# Lecture notes: a two-helix minibinder on a GxxExxY protein

The target is a bacterial GxxExxY protein. The site lies on two stretches of helix and the glycine-rich loop between them, and it poses a mixed chemical problem. Target residues L24, L28, L29, V32 and C36 offer greasy surface, Y39 offers an aromatic ring, and R31, E35, Q42 and Q43 bring charge and polarity. A binder has to cover the first kind without leaving the second unsatisfied.

Target sequence: MCNNEDHDLSWRVIGLAIEVHRQLGPGLLERVYEECLCYELQQAGIPFLRQSRLPLRYKATELNCGFLIDLVIDNSLIVEIKSVDQILPVHEAQLLTHLRLSRIPLGLLMNFNTAVLKDGIRRRRV

The binder is a 63-residue minibinder. Its helix 1 lies along most of the site, and its helix 2 adds contacts near target residues L24 and C36.

Starting design: SLKERQNKDISAAIKPLKNVKEALEEFLKRAKERGEPNSKQARRAKRFLKQVKKRIKRLEKQQ

Structure prediction before any mutation:
């Protein structure tokens, strides 16, 4: 069953990202877009965690692995931020891995190095 | 006190703006190191950085 609040959250976050992209334009460092989006999330009162570490389970043992998620928003949405010439299959595979390991079902991959931000967004659900 | 609470709120608003400022400064430093201090992207970053600095100053005056 679709959760209307998850749909609403993703649209709210996309709207904030579009505002960041409108202010800055393409071609800046990834960190600039991340810091600006975090500022907008804070101003909107939307809770989030940055750079979340994911444990890897192997044979009922947790391994300390280096999987880091850019943003986990309201415990229900993953956002991965890029500033690259094009999205590659490895970027989408990484997002899917983060969704599966975190058990968060919805993710957005956002490439701010685009003329129109919406063309740089990939949505994935697991 | 009310004044102490107001100063805490103002400081919390300043912190993310300083993070944005530092990220913009890092971008501009790297652009200069690449020999591109006046690209379109660098000029936009400089203009936005100026706006961020003004906002930080405005908030600091309220403390």
């Amino acid at each position: 069953m679709c959760n209307n609040e998850d749909h609403d959250l993703s649209w709210r976050v996309i709207g904030l990202a579009i505002e960041v992209h409108r202010q800055l334009g393409p071609g800046l460092l990834e960190r600039v877009y991340e810091e600006c989006l975090c500022y907008e999330l804070q101003q909107a009162g939307i809770p989030f965690l940055r750079q979340s570490r994911l444990p890897l389970r192997y044979k009922a043992t947790e391994l300390n692995c280096g999987f880091l998620i850019d943003l986990v928003i309201d415990n229900s949405l993953i956002v991965e931020i890029k500033s690259v010439d094009q999205i590659l299959p490895v970027h989408e595979a990484q997002l899917l891995t983060h969704l599966r390991l975190s058990r968060i079902p919805l993710g957005l991959l956002m490439n701010f190095n685009t003329a129109v931000l919406k063309d740089g967004i990939r949505r994935r659900r697991v | 006190s009310l004044k102490e609470r107001q100063n805490k709120d103002i400081s919390a608003a300043i912190k993310p703006l300083k993070n944005v400022k530092e990220a913009l400064e890092e971008f501009l430093k790297r652009a200069k190191e690449r020999g591109e201090p006046n690209s379109k992207q660098a000029r936009r970053a400089k203009r936005f950085l100026k706006q961020v600095k003004k906002r930080i100053k405005r908030l600091e005056k309220q403390q």

No assay was run: the structures are computed, and so is every effect on binding. Each variant below was made from the running best, which at first is the starting design, and replaced it only if predicted to bind better.

1. Note on A23->N with R44->K: predicted binding goes down, by a large margin, so the running best stood. Binder A23, on helix 1, had rested against target R31 and V32. Binder R44, on helix 2, had only grazed target R22, Q23, L24 and G25. The model gave no trustworthy placement for the variant, so its new contacts cannot be read. Asparagine is larger and more polar than alanine, which may suit V32 poorly, but the two substitutions cannot be separated.

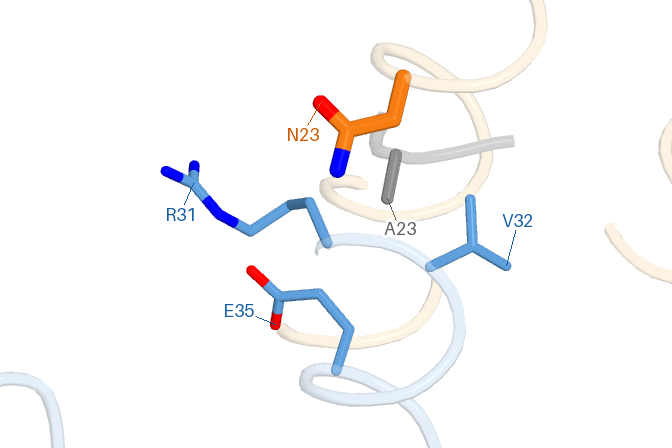
Binder A23->N near target R31, V32 and E35, with the old side chain in gray, the new one in orange and the target's residues in blue. These views use one predicted model apiece and draw its polar contacts as dashes; a bond that most other predictions lack is treated as absent in the text.

2. Let's talk about R44->A with R55->H. Together they are predicted to hurt binding to the target, and badly; neither was kept. Both sit on helix 2. Binder R44 had light contact with target R22, Q23, L24 and G25, while R55 had no lasting contact at all. The variant's pose was again too uncertain to interpret. Alanine removes arginine's long, charged side chain, a possible cause of the loss, though R55->H may share the blame.

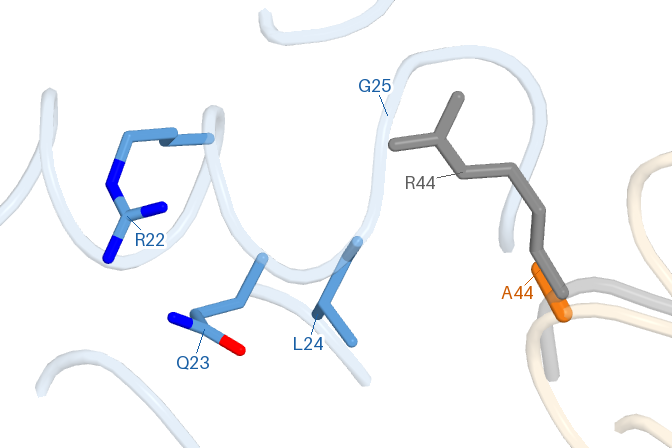
Binder R44->A beside target R22, Q23, L24 and G25.

3. Relative to the running best, E22->R with E26->H makes the binder a much poorer predicted binder of the target, and the design was left unchanged. On helix 1, binder E22 had hovered near target R31, and binder E26 had lain against target L29. No reliable pose came back for the variant. Arginine at 22 would set positive charge near the positive R31, so repulsion is a reasonable suspicion, but this pair does not isolate it.

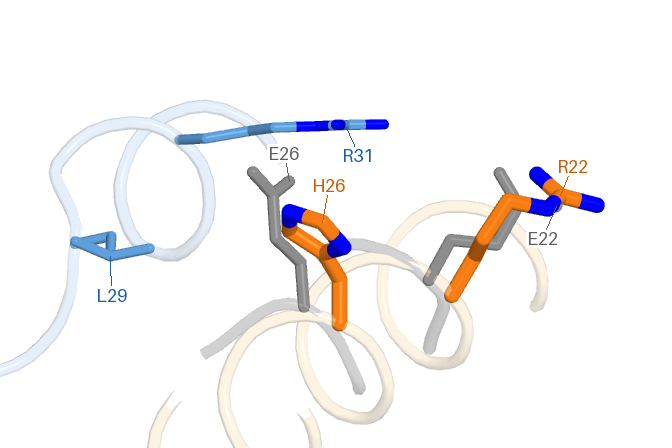
Binder E22->R and E26->H near target L29 and R31.

4. It would seem that A42->G leaves predicted affinity for the target lower, a plain loss rather than a drastic one, and the alanine stayed. Binder A42, on helix 2, had no steady contact with the target, and neither did the glycine. The interface contacts therefore do not explain the result. Glycine is more flexible than alanine and tends to loosen a helix, so the cost may have fallen on the binder's own fold.

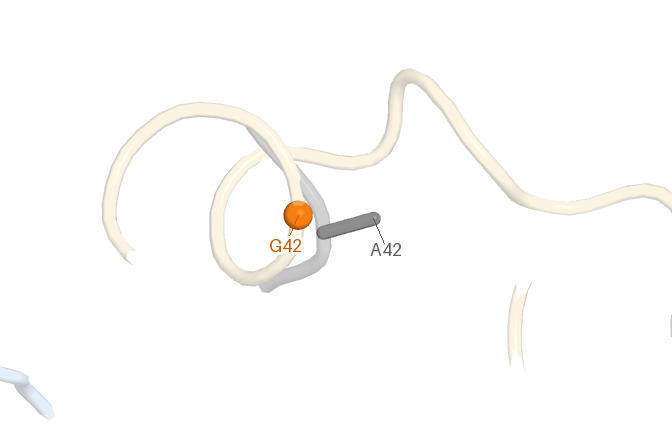
Binder A42->G on helix 2, with no target residue close enough to be drawn.

5. Under A13->E with F48->L, predicted binding to the target is far worse, and the running best was unchanged. Binder A13, on helix 1, had just reached target Q42; glutamate brushed Y39, Q42 and Q43. Binder F48, on helix 2, had covered target L24 and C36, while leucine kept only L24. The smaller side chain's lost contact with C36 may have contributed, but the new charge at 13 came in the same variant.

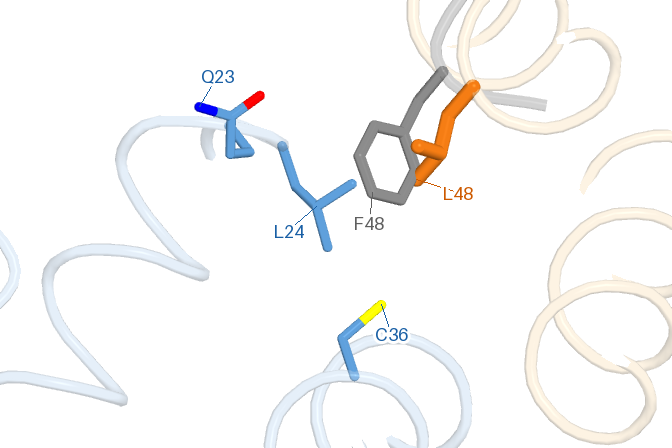
Binder F48->L near target Q23, L24 and C36.

6. Here V20->L with F27->V lowers predicted binding sharply, and both original residues were retained. Both positions are on helix 1. Binder V20 had sat against target E35 and C36, and binder F27 against target L28 and L29. The variant had no dependable pose, so its contacts are unknown. Leucine is bulkier than valine, and valine gives up the aromatic ring of phenylalanine; either change could have disturbed the fit.

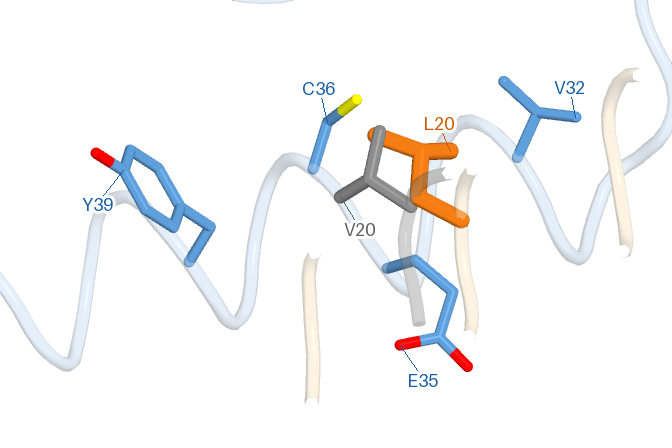
Binder V20->L near target V32, E35, C36 and Y39.

7. Note on V20->F with L24->E: predicted binding goes down, again by a wide margin, and the variant was set aside. Binder V20 had touched target E35 and C36, and binder L24, one helical turn along, had covered target V32. The model could not place this variant with confidence. A charged glutamate is a poor partner for the greasy V32, which may account for part of the loss. The larger ring at 20 is an equally open possibility.

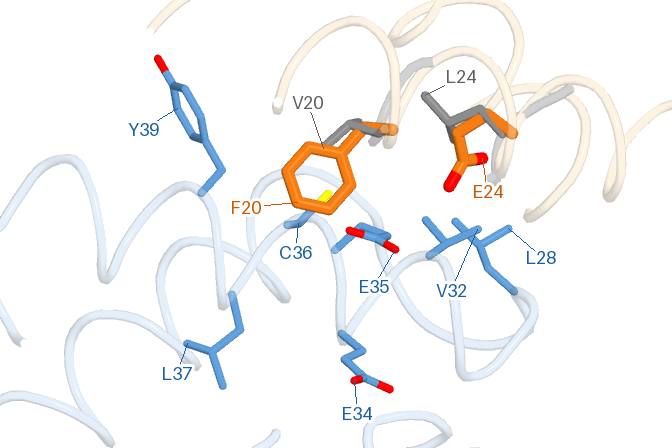
Binder V20->F and L24->E, laid onto the earlier design's pose, near target L28, V32, E34, E35, C36, L37 and Y39.

8. Let's talk about A13->S with F27->H. Together they are predicted to help binding to the target, a plain gain, and this variant became the running best. Binder S13 made light contact with target Q42 and Q43, where alanine had reached only Q42. Binder H27 still covered target L28 and L29, as phenylalanine had, and its side chain added an H-bond to the backbone of L29. Histidine offers both a ring and polarity, which may suit this loop, but the credit belongs to the pair.

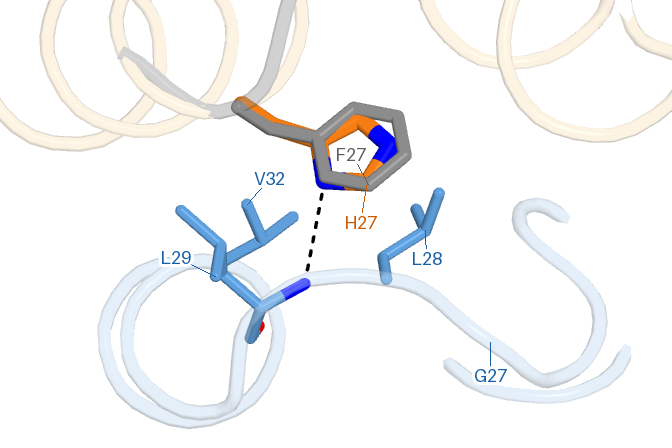
Binder F27->H near target G27, L28, L29 and V32.

9. Relative to the running best, L17->W with L24->I makes the binder a far poorer predicted binder of the target, so neither was carried forward. Binder position 17 kept its contact with target Y39, and position 24 kept its contact with target V32. Binder R44 even gained contacts with target L24 and G25. The listed contacts do not explain so large a drop. Tryptophan's bulk may have strained the fit, but that is only a guess.

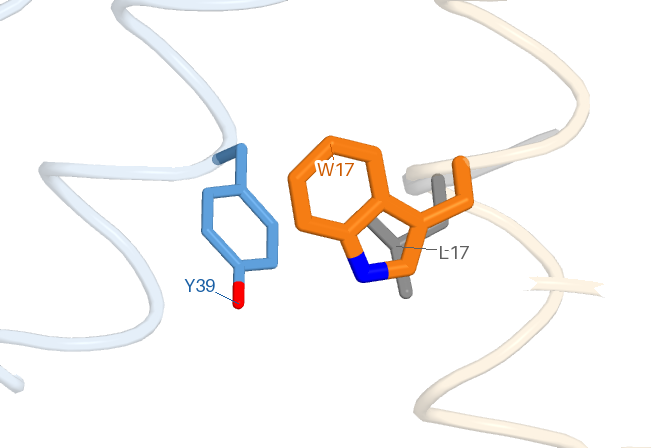
Binder L17->W beside target Y39.

10. It would seem that E22->I with F48->N leaves predicted affinity for the target much lower, and the running best held its place. In that design, binder E22 formed a salt bridge with target R31; isoleucine, with no charge, made no steady contact. Binder F48 had covered target Q23, L24 and C36. Asparagine kept L24 and added an H-bond to the backbone of Q23, but lost C36. Losing the salt bridge is a likely contributor, though the change at 48 may matter as much.

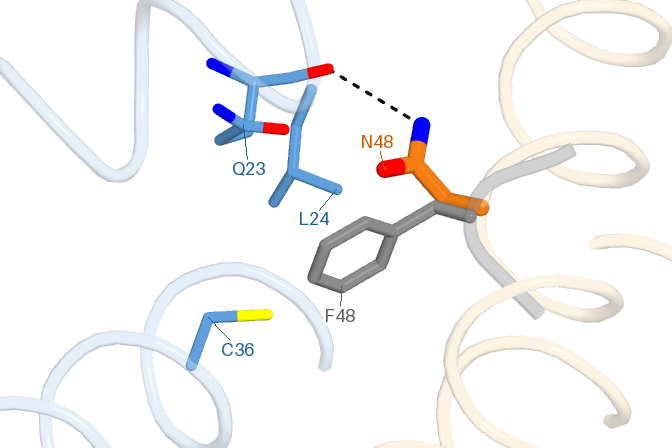
Binder F48->N near target Q23, L24 and C36.

11. Under R44->L, predicted binding to the target is far worse, and arginine was kept. This variant tested position 44 alone. In the running best, the side chain of binder R44 made H-bonds to the backbone of target R22, Q23 and L24. Leucine only skimmed L24, and binder F48 lost its contact with target C36. Leucine's side chain cannot form hydrogen bonds, which probably explains much of the loss.

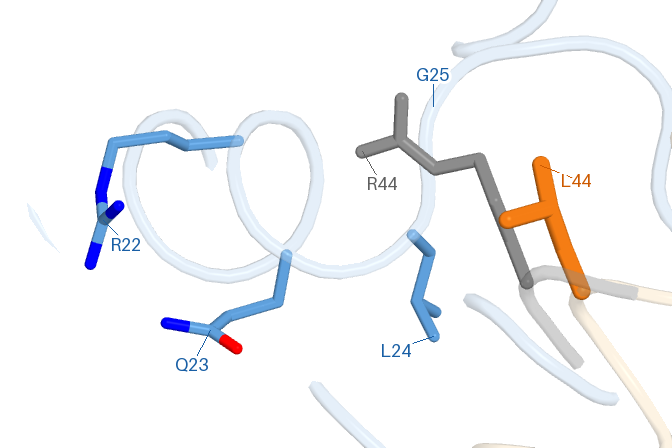
Binder R44->L beside target R22, Q23, L24 and G25.

12. Here L24->M with R30->F keeps predicted binding about steady, and the running best was not replaced. Methionine at binder position 24 still covered target V32, and phenylalanine at binder position 30 still covered target L29, each as the original residue had. Methionine is greasy like leucine, so the match with V32 plausibly survived. A small gain at one position hiding a small loss at the other cannot be excluded.

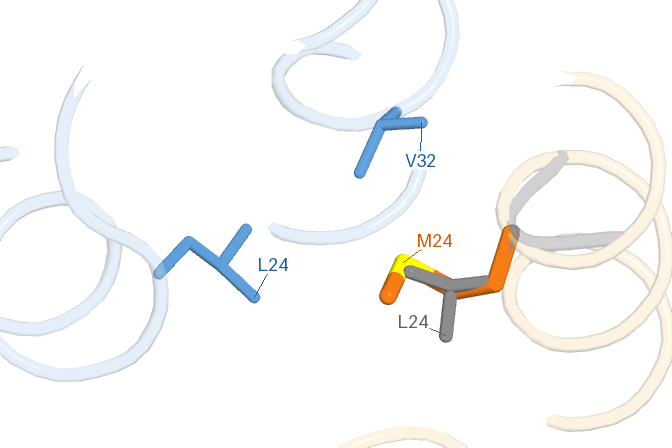
Binder L24->M near target L24 and V32.

13. Note on L17->I: predicted binding goes down, a plain loss, and leucine stayed. Isoleucine still rested on target Y39, but binder F48, over on helix 2, lost its contact with target C36. The two side chains are equally greasy and differ in shape, so shape may be what counted. With position 17 changed alone, the loss can be assigned to this substitution.

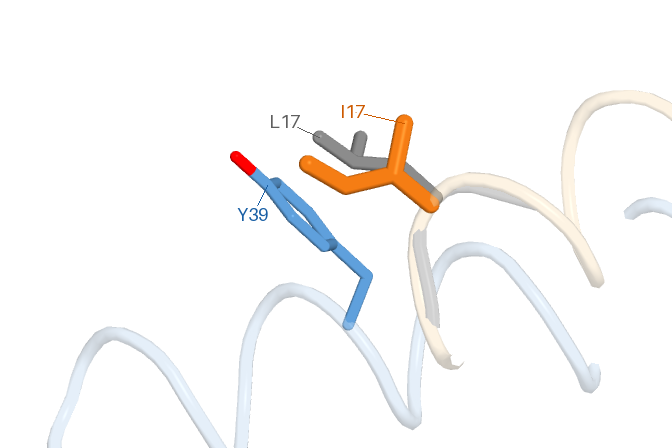
Binder L17->I beside target Y39.

14. Let's talk about P16->L. It is predicted to help binding to the target, a plain gain, and it became the new running best. Binder P16, on helix 1, had touched only target Y39 in the previous running best. Leucine reached C38, Y39 and Q42. Nearby, binder S13 gained an H-bond to target Q42, while the backbone H-bond from binder A12 to Q42 disappeared. Leucine's longer greasy side chain covers more of the target, the likeliest source of the gain.

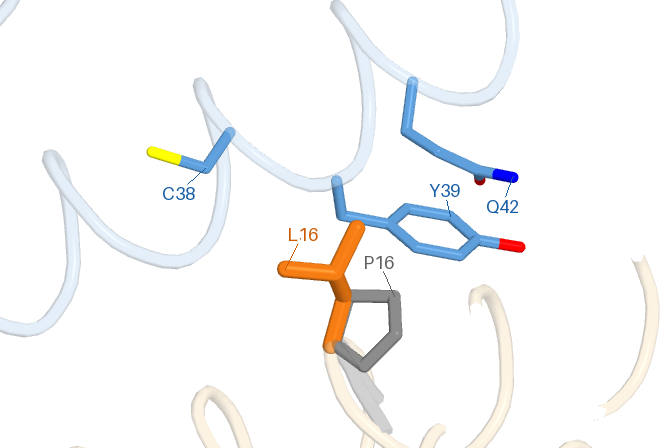
Binder P16->L near target C38, Y39 and Q42.

15. Relative to the running best, D9->K with H27->Y makes the binder a roughly equivalent predicted binder of the target, and the pair was not adopted. Binder position 9 grazed target Q42 before and after. Tyrosine at binder position 27 kept its hold on target L28 and L29 but lost histidine's H-bond to the backbone of L29. An aromatic ring remained in place, which may be why little changed.

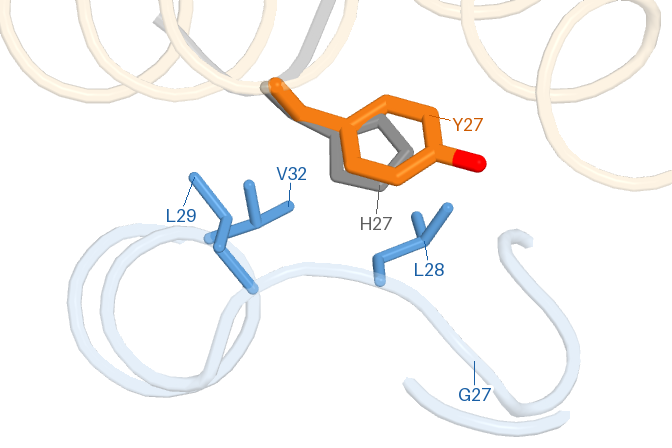
Binder H27->Y near target G27, L28, L29 and V32.

16. It would seem that A23->V leaves predicted affinity for the target lower, a plain loss, so alanine was kept. Valine held the contacts with target R31 and V32 and added E35, yet binder E26 lost its contact with target L29. More contact at one position did not mean better predicted binding. Valine is bulkier than alanine, and the helix may have been crowded slightly out of place.

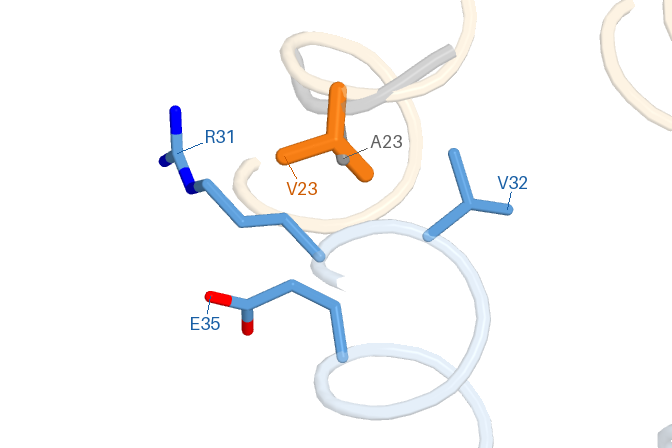
Binder A23->V near target R31, V32 and E35.

17. Under E26->A, predicted binding to the target is about unaffected, and the running best remained as it was. Binder E26 had lain against target L29, and the shorter alanine barely reached it. Glutamate's charge has no obvious partner in a greasy leucine, so trimming it may have cost little.

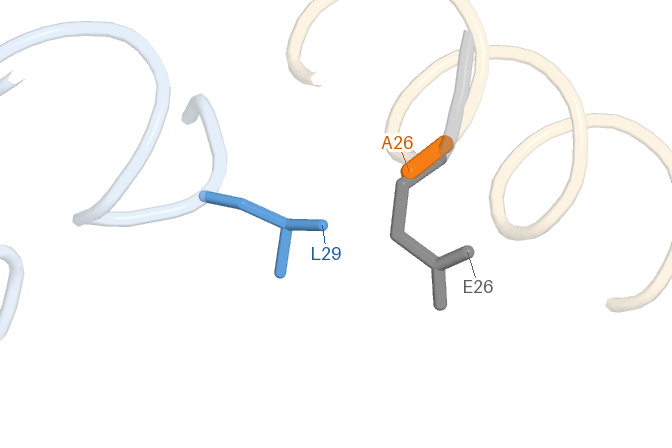
Binder E26->A beside target L29.

The overall best is therefore the starting design with A13->S, F27->H and P16->L, predicted to bind far better than the start.

Final design: SLKERQNKDISASIKLLKNVKEALEEHLKRAKERGEPNSKQARRAKRFLKQVKKRIKRLEKQQ

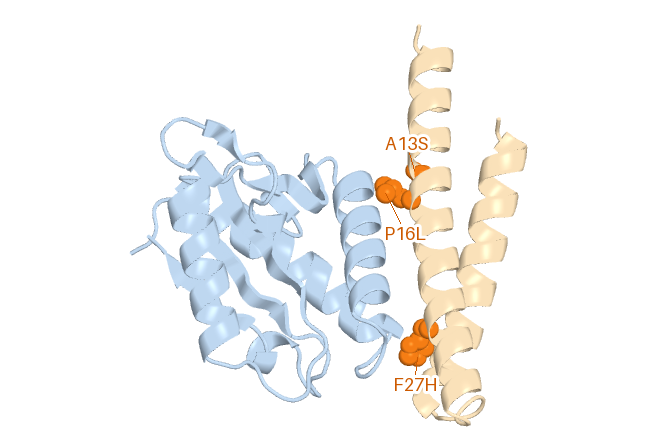
The whole final complex, with the target in pale blue, the binder in pale orange and the side chains that differ from the start as orange spheres.

**What this target wants from a binder**

The predictions favor a greasy, well-fitted helix 1. At position 16, leucine is preferred to proline for covering target C38, Y39 and Q42. At 17, leucine is preferred to isoleucine against Y39; tryptophan also fared badly, though alongside another change. Position 24 needs a greasy residue over target V32: methionine appeared tolerable, while isoleucine and glutamate occurred only in losing pairs. Small residues are favored at 20 and 23, where every larger replacement tried came with a loss, although only A23->V was tested alone.

Position 27 favors an aromatic ring over target L28 and L29. Histidine arrived in a winning pair and tyrosine did about as well, so histidine's extra H-bond may not be essential.

Polar side chains matter at particular points. The clearest case is binder R44, which reaches the target's backbone at R22 and Q23; leucine there was costly on its own. Binder E22 faces target R31, so a negative charge makes sense, though both replacements came in pairs. Serine at 13 can H-bond to target Q42 and Q43, but its own share of the gain is unknown. Position 26 is more forgiving, since alanine served about as well as glutamate.

On helix 2, phenylalanine at 48 covers target L24 and C36, and both replacements appeared in losing pairs. Position 42 touches nothing on the target, yet alanine is favored over glycine.

What to avoid, then, is extra bulk at 23, a greasy side chain in place of R44, and glycine within helix 2. More doubtfully, positive charge near target R31 and negative charge over V32 also look unwise.